Designing a nanobody against a helical surface of the ImmA peptidase

This site poses a problem of mixed chemistry. Its helices present leucines, which are favorable to bury, alongside arginines, serines and glutamine, whose polar groups need water or a partner. A binder has to cover the first kind without stranding the second. The target is ImmA, a zinc-dependent peptidase of the M78 family from Propionibacteriales, and the sequence may represent just one domain. All structures and binding outcomes described here are computed, and none is measured.

Target sequence: MAVAHPWRALRSLPGVRVEWSKDDALLQGADAWWYPDQDVILMDARAKQVVKRCALAHELAHRERRDVPCSGRAERRQELAADRWAARWLIGIEPLAEVLRWTSCEVEAATELWVTLHLLRVRLQHLDPAERRYLSRRLSTVP

Starting nanobody: EVQLVESGGGLVQAGGSLRLSCVASGITLSGGFLAWYRQPPGNERDWVATIIGSFPTYADSVKGRFTVSRDNAKNTLYLQMNSLEPEDTATYYCWDELSQIWGQGTLVTVSS

The two are predicted to dock like this:
Amino acid sequence: MAVAHPWRALRSLPGVRVEWSKDDALLQGADAWWYPDQDVILMDARAKQVVKRCALAHELAHRERRDVPCSGRAERRQELAADRWAARWLIGIEPLAEVLRWTSCEVEAATELWVTLHLLRVRLQHLDPAERRYLSRRLSTVP
Amino acid sequence: EVQLVESGGGLVQAGGSLRLSCVASGITLSGGFLAWYRQPPGNERDWVATIIGSFPTYADSVKGRFTVSRDNAKNTLYLQMNSLEPEDTATYYCWDELSQIWGQGTLVTVSS
């Protein structure tokens, strides 16, 4: 099966546009922003490919979740939820199990899974009960 | 019969260190999903750290201060706790996802 591919998913969403920018004032320190009224995702053109991939997935998560502009505690909950959604989408349980069988290095694991360290950590911290048991079985057979 | 036994708890001054151990019998701890939880006095059990295979993850409150590890030869899960704070006072439990069992717990008290 094909690895999760945010750019391919984007092609199936005819109403959404990606705009690229190098302008720090527009980006305000973020890698990307989804603007729901215009259905536009603003992306940092300077970011590494892995960062672009993860940032796109995160913004698509907001869109899929139909998040609305908010602030404070509600905003923090939306950001966490978007991260959890993106991490689950980009990191399938089987590829995760495969990587964990042969490395304990976070950087190596994130590189192999083609995600940022941040999303790898989010994935590992938010495994559901079935996933935890699956990983326990897959990793209990040490070569 | 499957059993997890924690040890290494005690009284320690703020800024100090302790190393907790969780020894398993009746099961092998190699591989799988192992975790440390803690229950502060009068509160619910909170997640502290997990090790999946050899890959650790941590709660934000303990990142950089605590290190989870395991020794397969000794069938033991460890929690190294440094820079302890009074808020770390709790009974610490180990958890094995595969067998769904808890240890009995070991009390850590951090005095200011």
């Amino acid at each position: 099966m094909a690895v999760a591919h945010p750019w391919r998913a984007l092609r199936s969403l005819p109403g959404v546009r990606v705009e690229w920018s190098k302008d720090d004032a527009l980006l305000q320190g973020a890698d990307a922003w989804w603007y729901p009224d215009q259905d536009v995702i603003l992306m940092d053109a300077r970011a590494k490919q892995v960062v672009k991939r993860c940032a796109l997935a995160h913004e698509l998560a907001h869109r899929e979740r139909r998040d609305v502009p908010c602030s404070g505690r509600a905003e923090r909950r939306q950001e966490l939820a978007a991260d959890r959604w993106a991490a689950r989408w980009l990191i399938g349980i089987e590829p995760l199990a495969e990587v964990l069988r042969w490395t304990s290095c976070e950087v190596e694991a994130a590189t192999e899974l083609w995600v940022t360290l941040h999303l790898l950590r989010v994935r590992l911290q938010h495994l559901d009960p079935a996933e935890r048991r699956y990983l326990s079985r897959r990793l209990s057979t040490v070569p | 019969e499957v059993q997890l036994v924690e040890s290494g708890g005690g009284l320690v001054q703020a800024g100090g260190s302790l190393r907790l151990s969780c020894v398993a019998s009746g099961i092998t701890l190699s591989g799988g999903f192992l975790a440390w939880y803690r229950q502060p006095p009068g509160n619910e059990r909170d997640w502290v750290a997990t090790i999946i295979g050899s890959f650790p993850t941590y709660a934000d409150s303990v990142k950089g201060r605590f290190t989870v590890s395991r020794d397969n030869a000794k069938n033991t899960l460890y929690l190294q706790m440094n820079s302890l704070e009074p808020e770390d006072t709790a009974t610490y439990y180990c958890w094995d996802e595969l067998s769904q069992i808890w240890g009995q717990g070991t009390l850590v008290t951090v005095s200011s």

Residues are numbered sequentially along each chain, without an antibody numbering scheme. In the starting model, the binder's CDR2 loop lies against the target's Leu100, Leu124 and Leu135, while CDR1 and CDR3 meet the helix bearing Arg132, Arg133 and Ser136.

The first design puts tyrosine in place of Phe33, a CDR1 residue that packs against the target's Arg132 and Ser136 and hydrogen-bonds to Ser136 through the backbone. The predicted effect is positive, and this becomes the best design so far. Tyr33 keeps the Arg132 contact and the hydrogen bond, though it no longer packs on Ser136. A hydroxylated ring may suit these polar surroundings, but no new bond accounts for the gain.

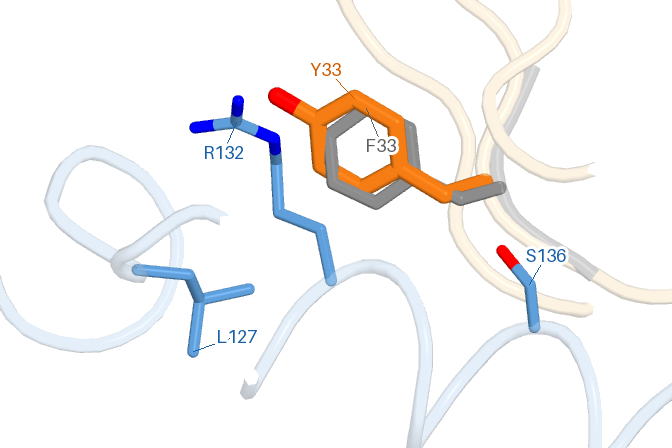
Tyrosine in place of binder Phe33, with the old side chain gray, the new one orange and target Leu127, Arg132 and Ser136 blue. Each close-up shows one of several predicted models, with close polar atoms joined by dashes; the text counts only contacts that most of the models share.

Building on it, the next design has alanine in place of Ser54 in CDR2, where the serine only grazes the target's Ser104. The modelled interface improves, and the mutation is kept. Ala54 packs against Ser104, suggesting that a methyl group fits here better than a hydroxyl. Elsewhere, binder Lys63 no longer sits close to the like-charged target Arg121, which may help. The gain comes despite binder Ile52 losing target Leu135 and binder Glu97 losing its salt bridge to Arg132.

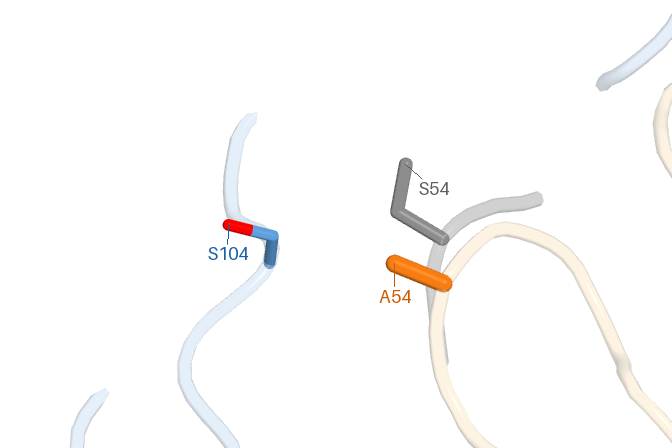
Alanine in place of binder Ser54, beside target Ser104.

Next door, alanine goes in place of Gly53, which lightly touches the target's Leu139. Predicted binding is essentially unchanged, so glycine stays. Ala53 brushes Leu100 and Leu139, and binder Leu98 gains a contact with target Arg137. The methyl apparently fits without contributing much.

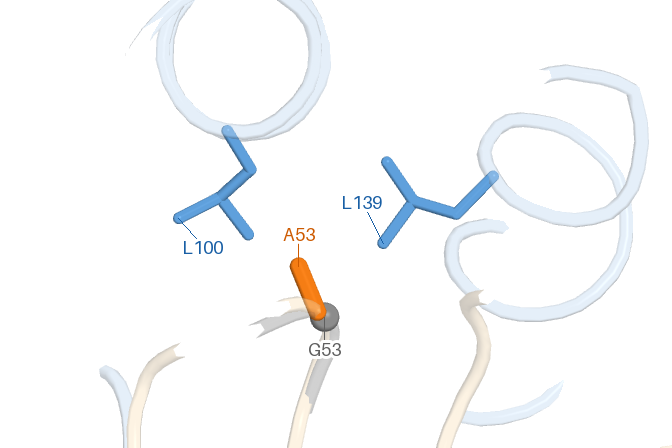
Alanine in place of binder Gly53, near target Leu100 and Leu139.

Another CDR2 design has alanine in place of Ile52, which at this stage packs on the target's Leu124. It is predicted to bind far worse and is set aside. The nanobody adopts a different pose, with Ala52 against the target's Trp85 and Trp89. The larger, branched side chain probably helps hold the loop on the leucine surface.

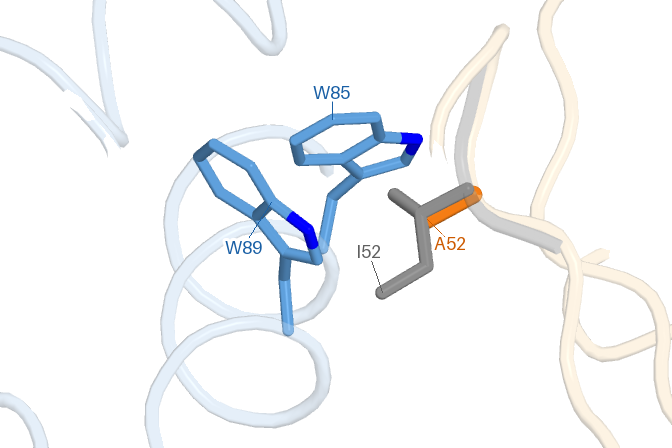
Alanine in place of binder Ile52, with the old binder laid onto the new pose and target Trp85 and Trp89 drawn.

In CDR1, asparagine is tried in place of Gly31, which skims the target's Leu139 and Ser140. The modelled interface improves, making this the best design so far, with Asn31, Tyr33 and Ala54. Asn31 itself hardly touches Leu139, but binder Ile52 now packs against target Leu100, Leu135 and Leu139. The benefit therefore seems indirect, perhaps arising from a loop arrangement that seats Ile52 better.

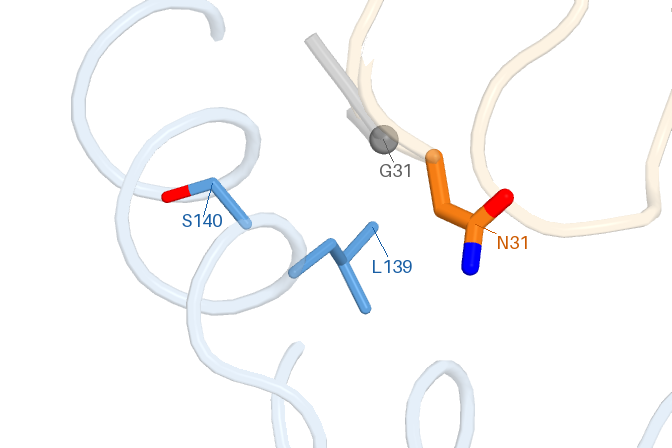
Asparagine in place of binder Gly31, near target Leu139 and Ser140.

The following design carries aspartate in place of Gly32, a CDR1 residue in slight contact with the target's Ser136 and Leu139. The predicted effect is strongly negative, and the mutation is dropped. No reliable pose emerges, so there are no new contacts to interpret. There may be too little room for a side chain this close to the helix, particularly a charged one.

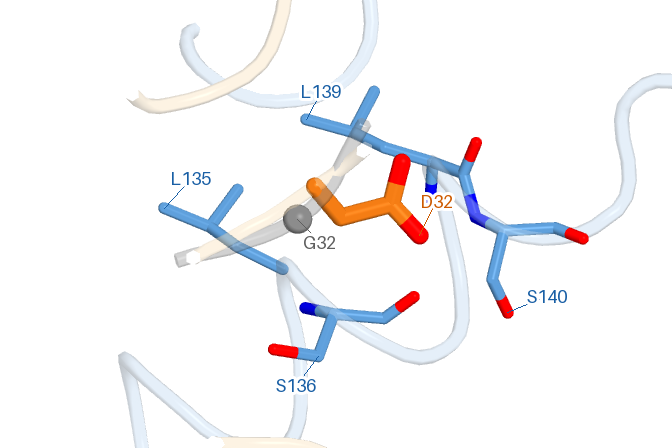
Aspartate in place of binder Gly32, with target Leu135, Ser136, Leu139 and Ser140.

Back in CDR2, glutamate goes in place of Phe55, whose ring lies against the target's Leu100, Thr103, Ser104, Cys105, Glu106, Ala109 and Leu124. The modelled interface deteriorates sharply, and phenylalanine is retained. The variant cannot be placed with confidence. A likely reason is that it removes a broad nonpolar contact while bringing a negative charge toward the leucines and Glu106.

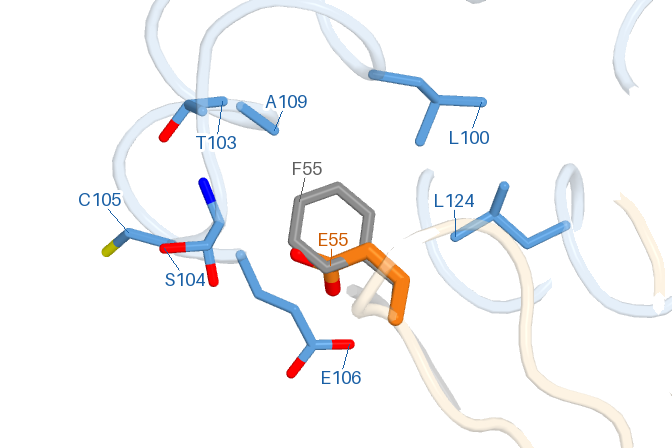
Glutamate in place of binder Phe55, laid onto the earlier pose among target Leu100, Thr103, Ser104, Cys105, Glu106, Ala109 and Leu124.

Alanine in place of Gly53 is then tried with Asn31 present, the glycine still just reaching the target's Leu139. Again the predicted effect is neutral, and the best design so far stands. Ala53 now packs on Leu100, while binder Gln100 loses a hydrogen bond to target Arg133. The gain and the loss may offset each other.

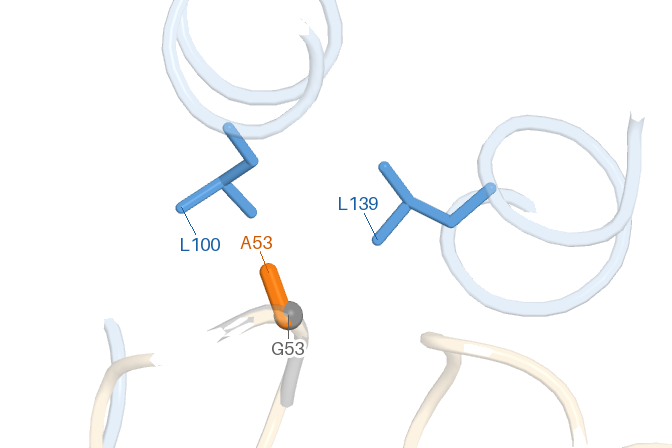
Alanine in place of binder Gly53 in the Asn31 background, with target Leu100 and Leu139.

The next design has tryptophan in place of Tyr33, which rests on the target's Arg132 and makes the backbone hydrogen bond to Ser136. It is predicted to bind worse, so tyrosine stays. Trp33 preserves both interactions, while binder Asn31 settles against target Leu139 and binder Ser30 loses target Ser140. The bulkier ring may nudge CDR1 out of position, though the contacts give no clear explanation.

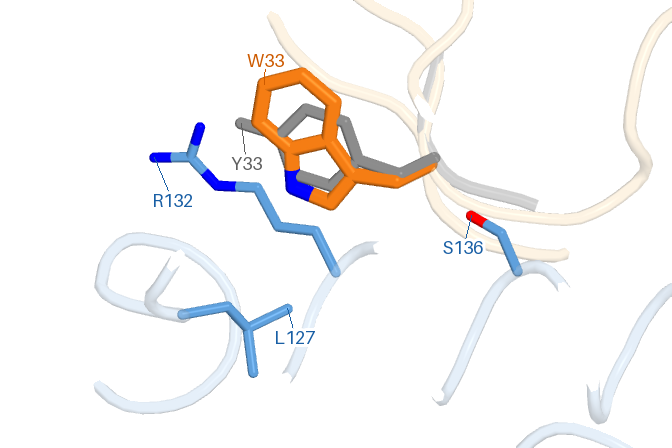
Tryptophan in place of binder Tyr33, with target Leu127, Arg132 and Ser136.

In CDR3, glutamine is put in place of Leu98, which packs against the target's Ser136 and Arg137. The predicted effect is negative, and leucine remains. Gln98 only brushes Ser136 and Ser140. Binder Ser30 loses target Ser140, and binder Ile52 trades Leu100 and Leu135 for Leu124. Leucine probably suits this spot because arginine offers a hydrocarbon stem to pack against as well as a charged tip.

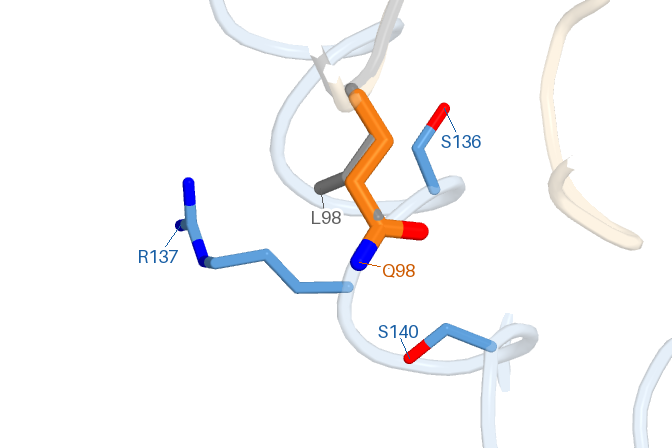
Glutamine in place of binder Leu98, near target Ser136, Arg137 and Ser140.

Also in CDR3, tryptophan goes in place of the binder's Gln100, which hydrogen-bonds to the target's Arg133. The modelled interface deteriorates greatly, and the mutation is discarded. Trp100 scarcely reaches Arg133, and although binder Glu97 gains target Ser136, binder Ile52 loses all three of its leucine contacts. Exchanging a hydrogen-bond acceptor for a bulky ring appears to disturb the fit well beyond this position.

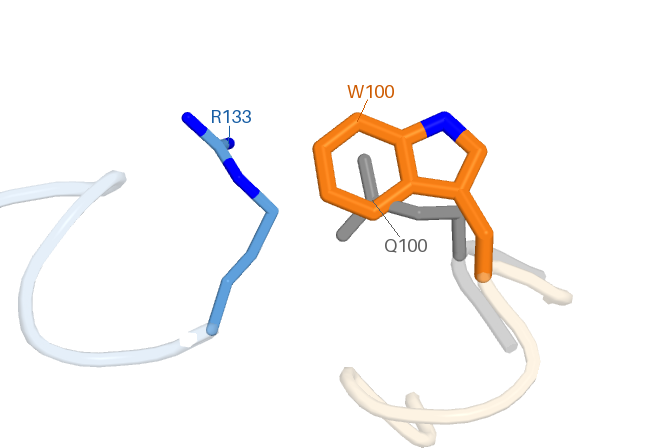
Tryptophan in place of binder Gln100, beside target Arg133.

A further CDR1 design has valine in place of Asn31, which makes only glancing contact with the target's Leu139. This design is predicted to bind much worse, so asparagine is kept. Val31 does pack on Leu139, and binder Glu97 gains target Ser136, but binder Ile52 leaves its three leucines for Leu124. Glycine and asparagine both tolerate backbone shapes that valine resists. With asparagine ahead of both alternatives, this position seems to matter through how it seats the loops.

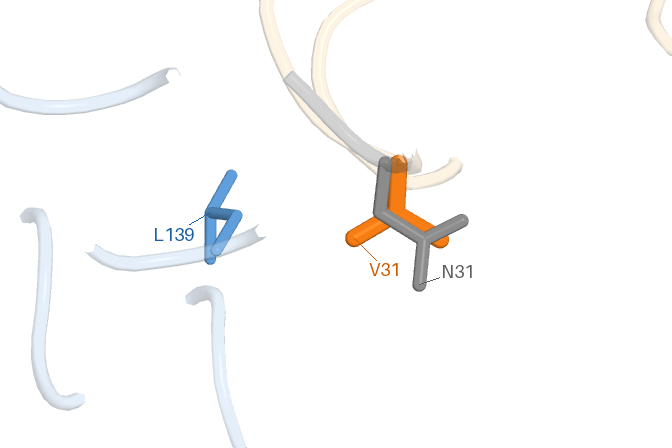
Valine in place of binder Asn31, beside target Leu139.

Glutamate is next put in place of Leu98, the CDR3 residue lying on the target's Ser136 and Arg137. The predicted effect is strongly negative, and the best design so far is unchanged. Glu98 forms no lasting contact with the target despite the nearby arginine, and binder Ser30 loses target Ser140. As with glutamine, lost nonpolar packing is the likely cause, and a charge that prefers water may add to the cost.

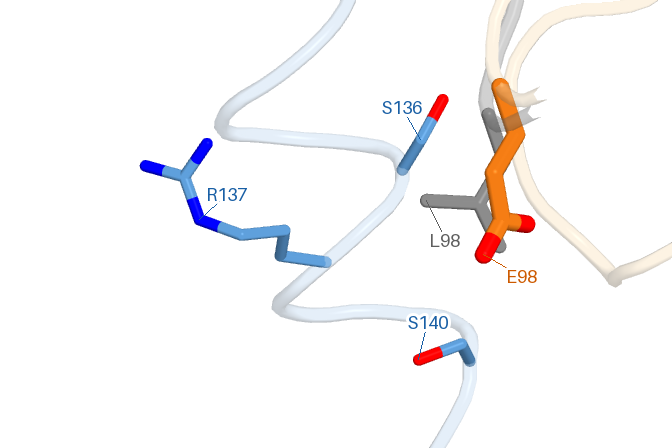
Glutamate in place of binder Leu98, near target Ser136, Arg137 and Ser140.

Another design puts tryptophan in place of Ile52, which now sits against the target's Leu100, Leu135 and Leu139. Predicted binding is far worse, and isoleucine stays. The model finds no dependable pose. Taken with the alanine result, this suggests a space that needs filling but cannot hold a double ring.

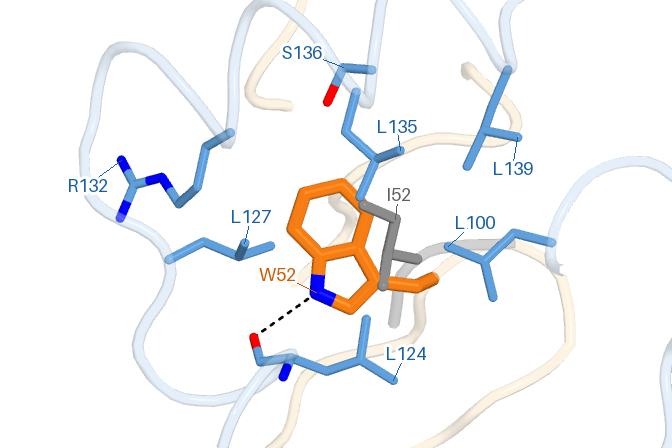
Tryptophan in place of binder Ile52, among target Leu100, Leu124, Leu127, Arg132, Leu135, Ser136 and Leu139.

Asparagine is then tried in place of Gly32, which lightly contacts the target's Ser136 and Leu139. The modelled interface deteriorates severely, and glycine is retained. Asn32 grazes Ser136 and Ser140, while binder Tyr33 loses its backbone hydrogen bond, binder Ser30 loses Ser140, and binder Ile52 exchanges Leu100 for Leu124. Since neutral asparagine fares badly along with aspartate, crowding or backbone geometry is a likelier cause than charge alone.

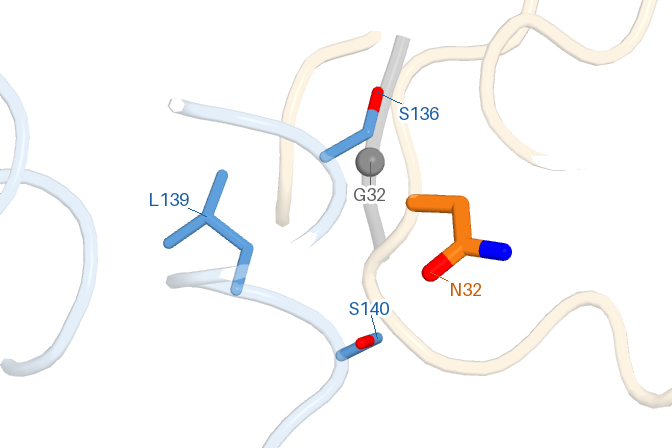
Asparagine in place of binder Gly32, with target Ser136, Leu139 and Ser140.

The best design overall carries asparagine in place of Gly31, tyrosine in place of Phe33 and alanine in place of Ser54. It is predicted to bind far better than the starting nanobody, with moderate confidence in the modelled interface.

Final nanobody: EVQLVESGGGLVQAGGSLRLSCVASGITLSNGYLAWYRQPPGNERDWVATIIGAFPTYADSVKGRFTVSRDNAKNTLYLQMNSLEPEDTATYYCWDELSQIWGQGTLVTVSS

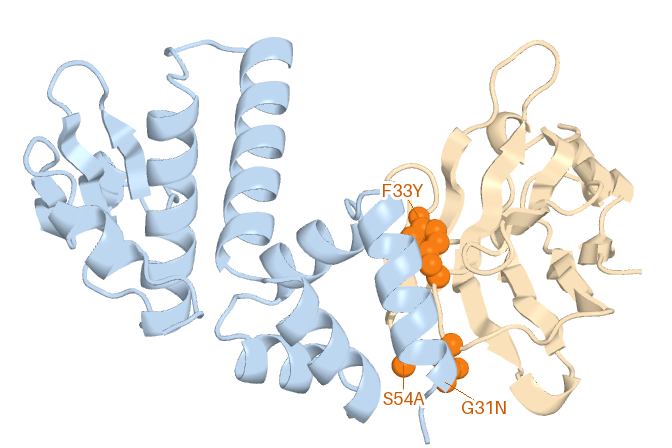
The final complex, with the target pale blue, the binder pale orange and the side chains that differ from the start shown as orange spheres.

The predictions favor a nonpolar CDR2 on this target: a medium, branched Ile52 against Leu100, Leu135 and Leu139, a small Ala54 against Ser104, and the Phe55 ring across the patch between Leu100 and Leu124. In CDR1 they favor asparagine at 31, glycine at 32 and tyrosine at 33, preserving the backbone hydrogen bond to the target's Ser136. In CDR3 they favor nonpolar Leu98 on target Arg137 and the hydrogen bond from binder Gln100 to target Arg133. Binder Glu97 forms salt bridges to Arg132 and Arg133 in the final model, and binder Trp47 and Thr57 cover target Gln125, though these three positions are untested. Position 53 accepts glycine or alanine about equally.

The predictions argue against tryptophan at binder positions 33, 52 and 100, shrinking Ile52 to alanine, valine at 31, aspartate or asparagine at 32, glutamate at 55, and either glutamine or glutamate at 98. They favor snug packing on the leucines over added bulk, and give no support for adding acidic residues merely because arginines are nearby.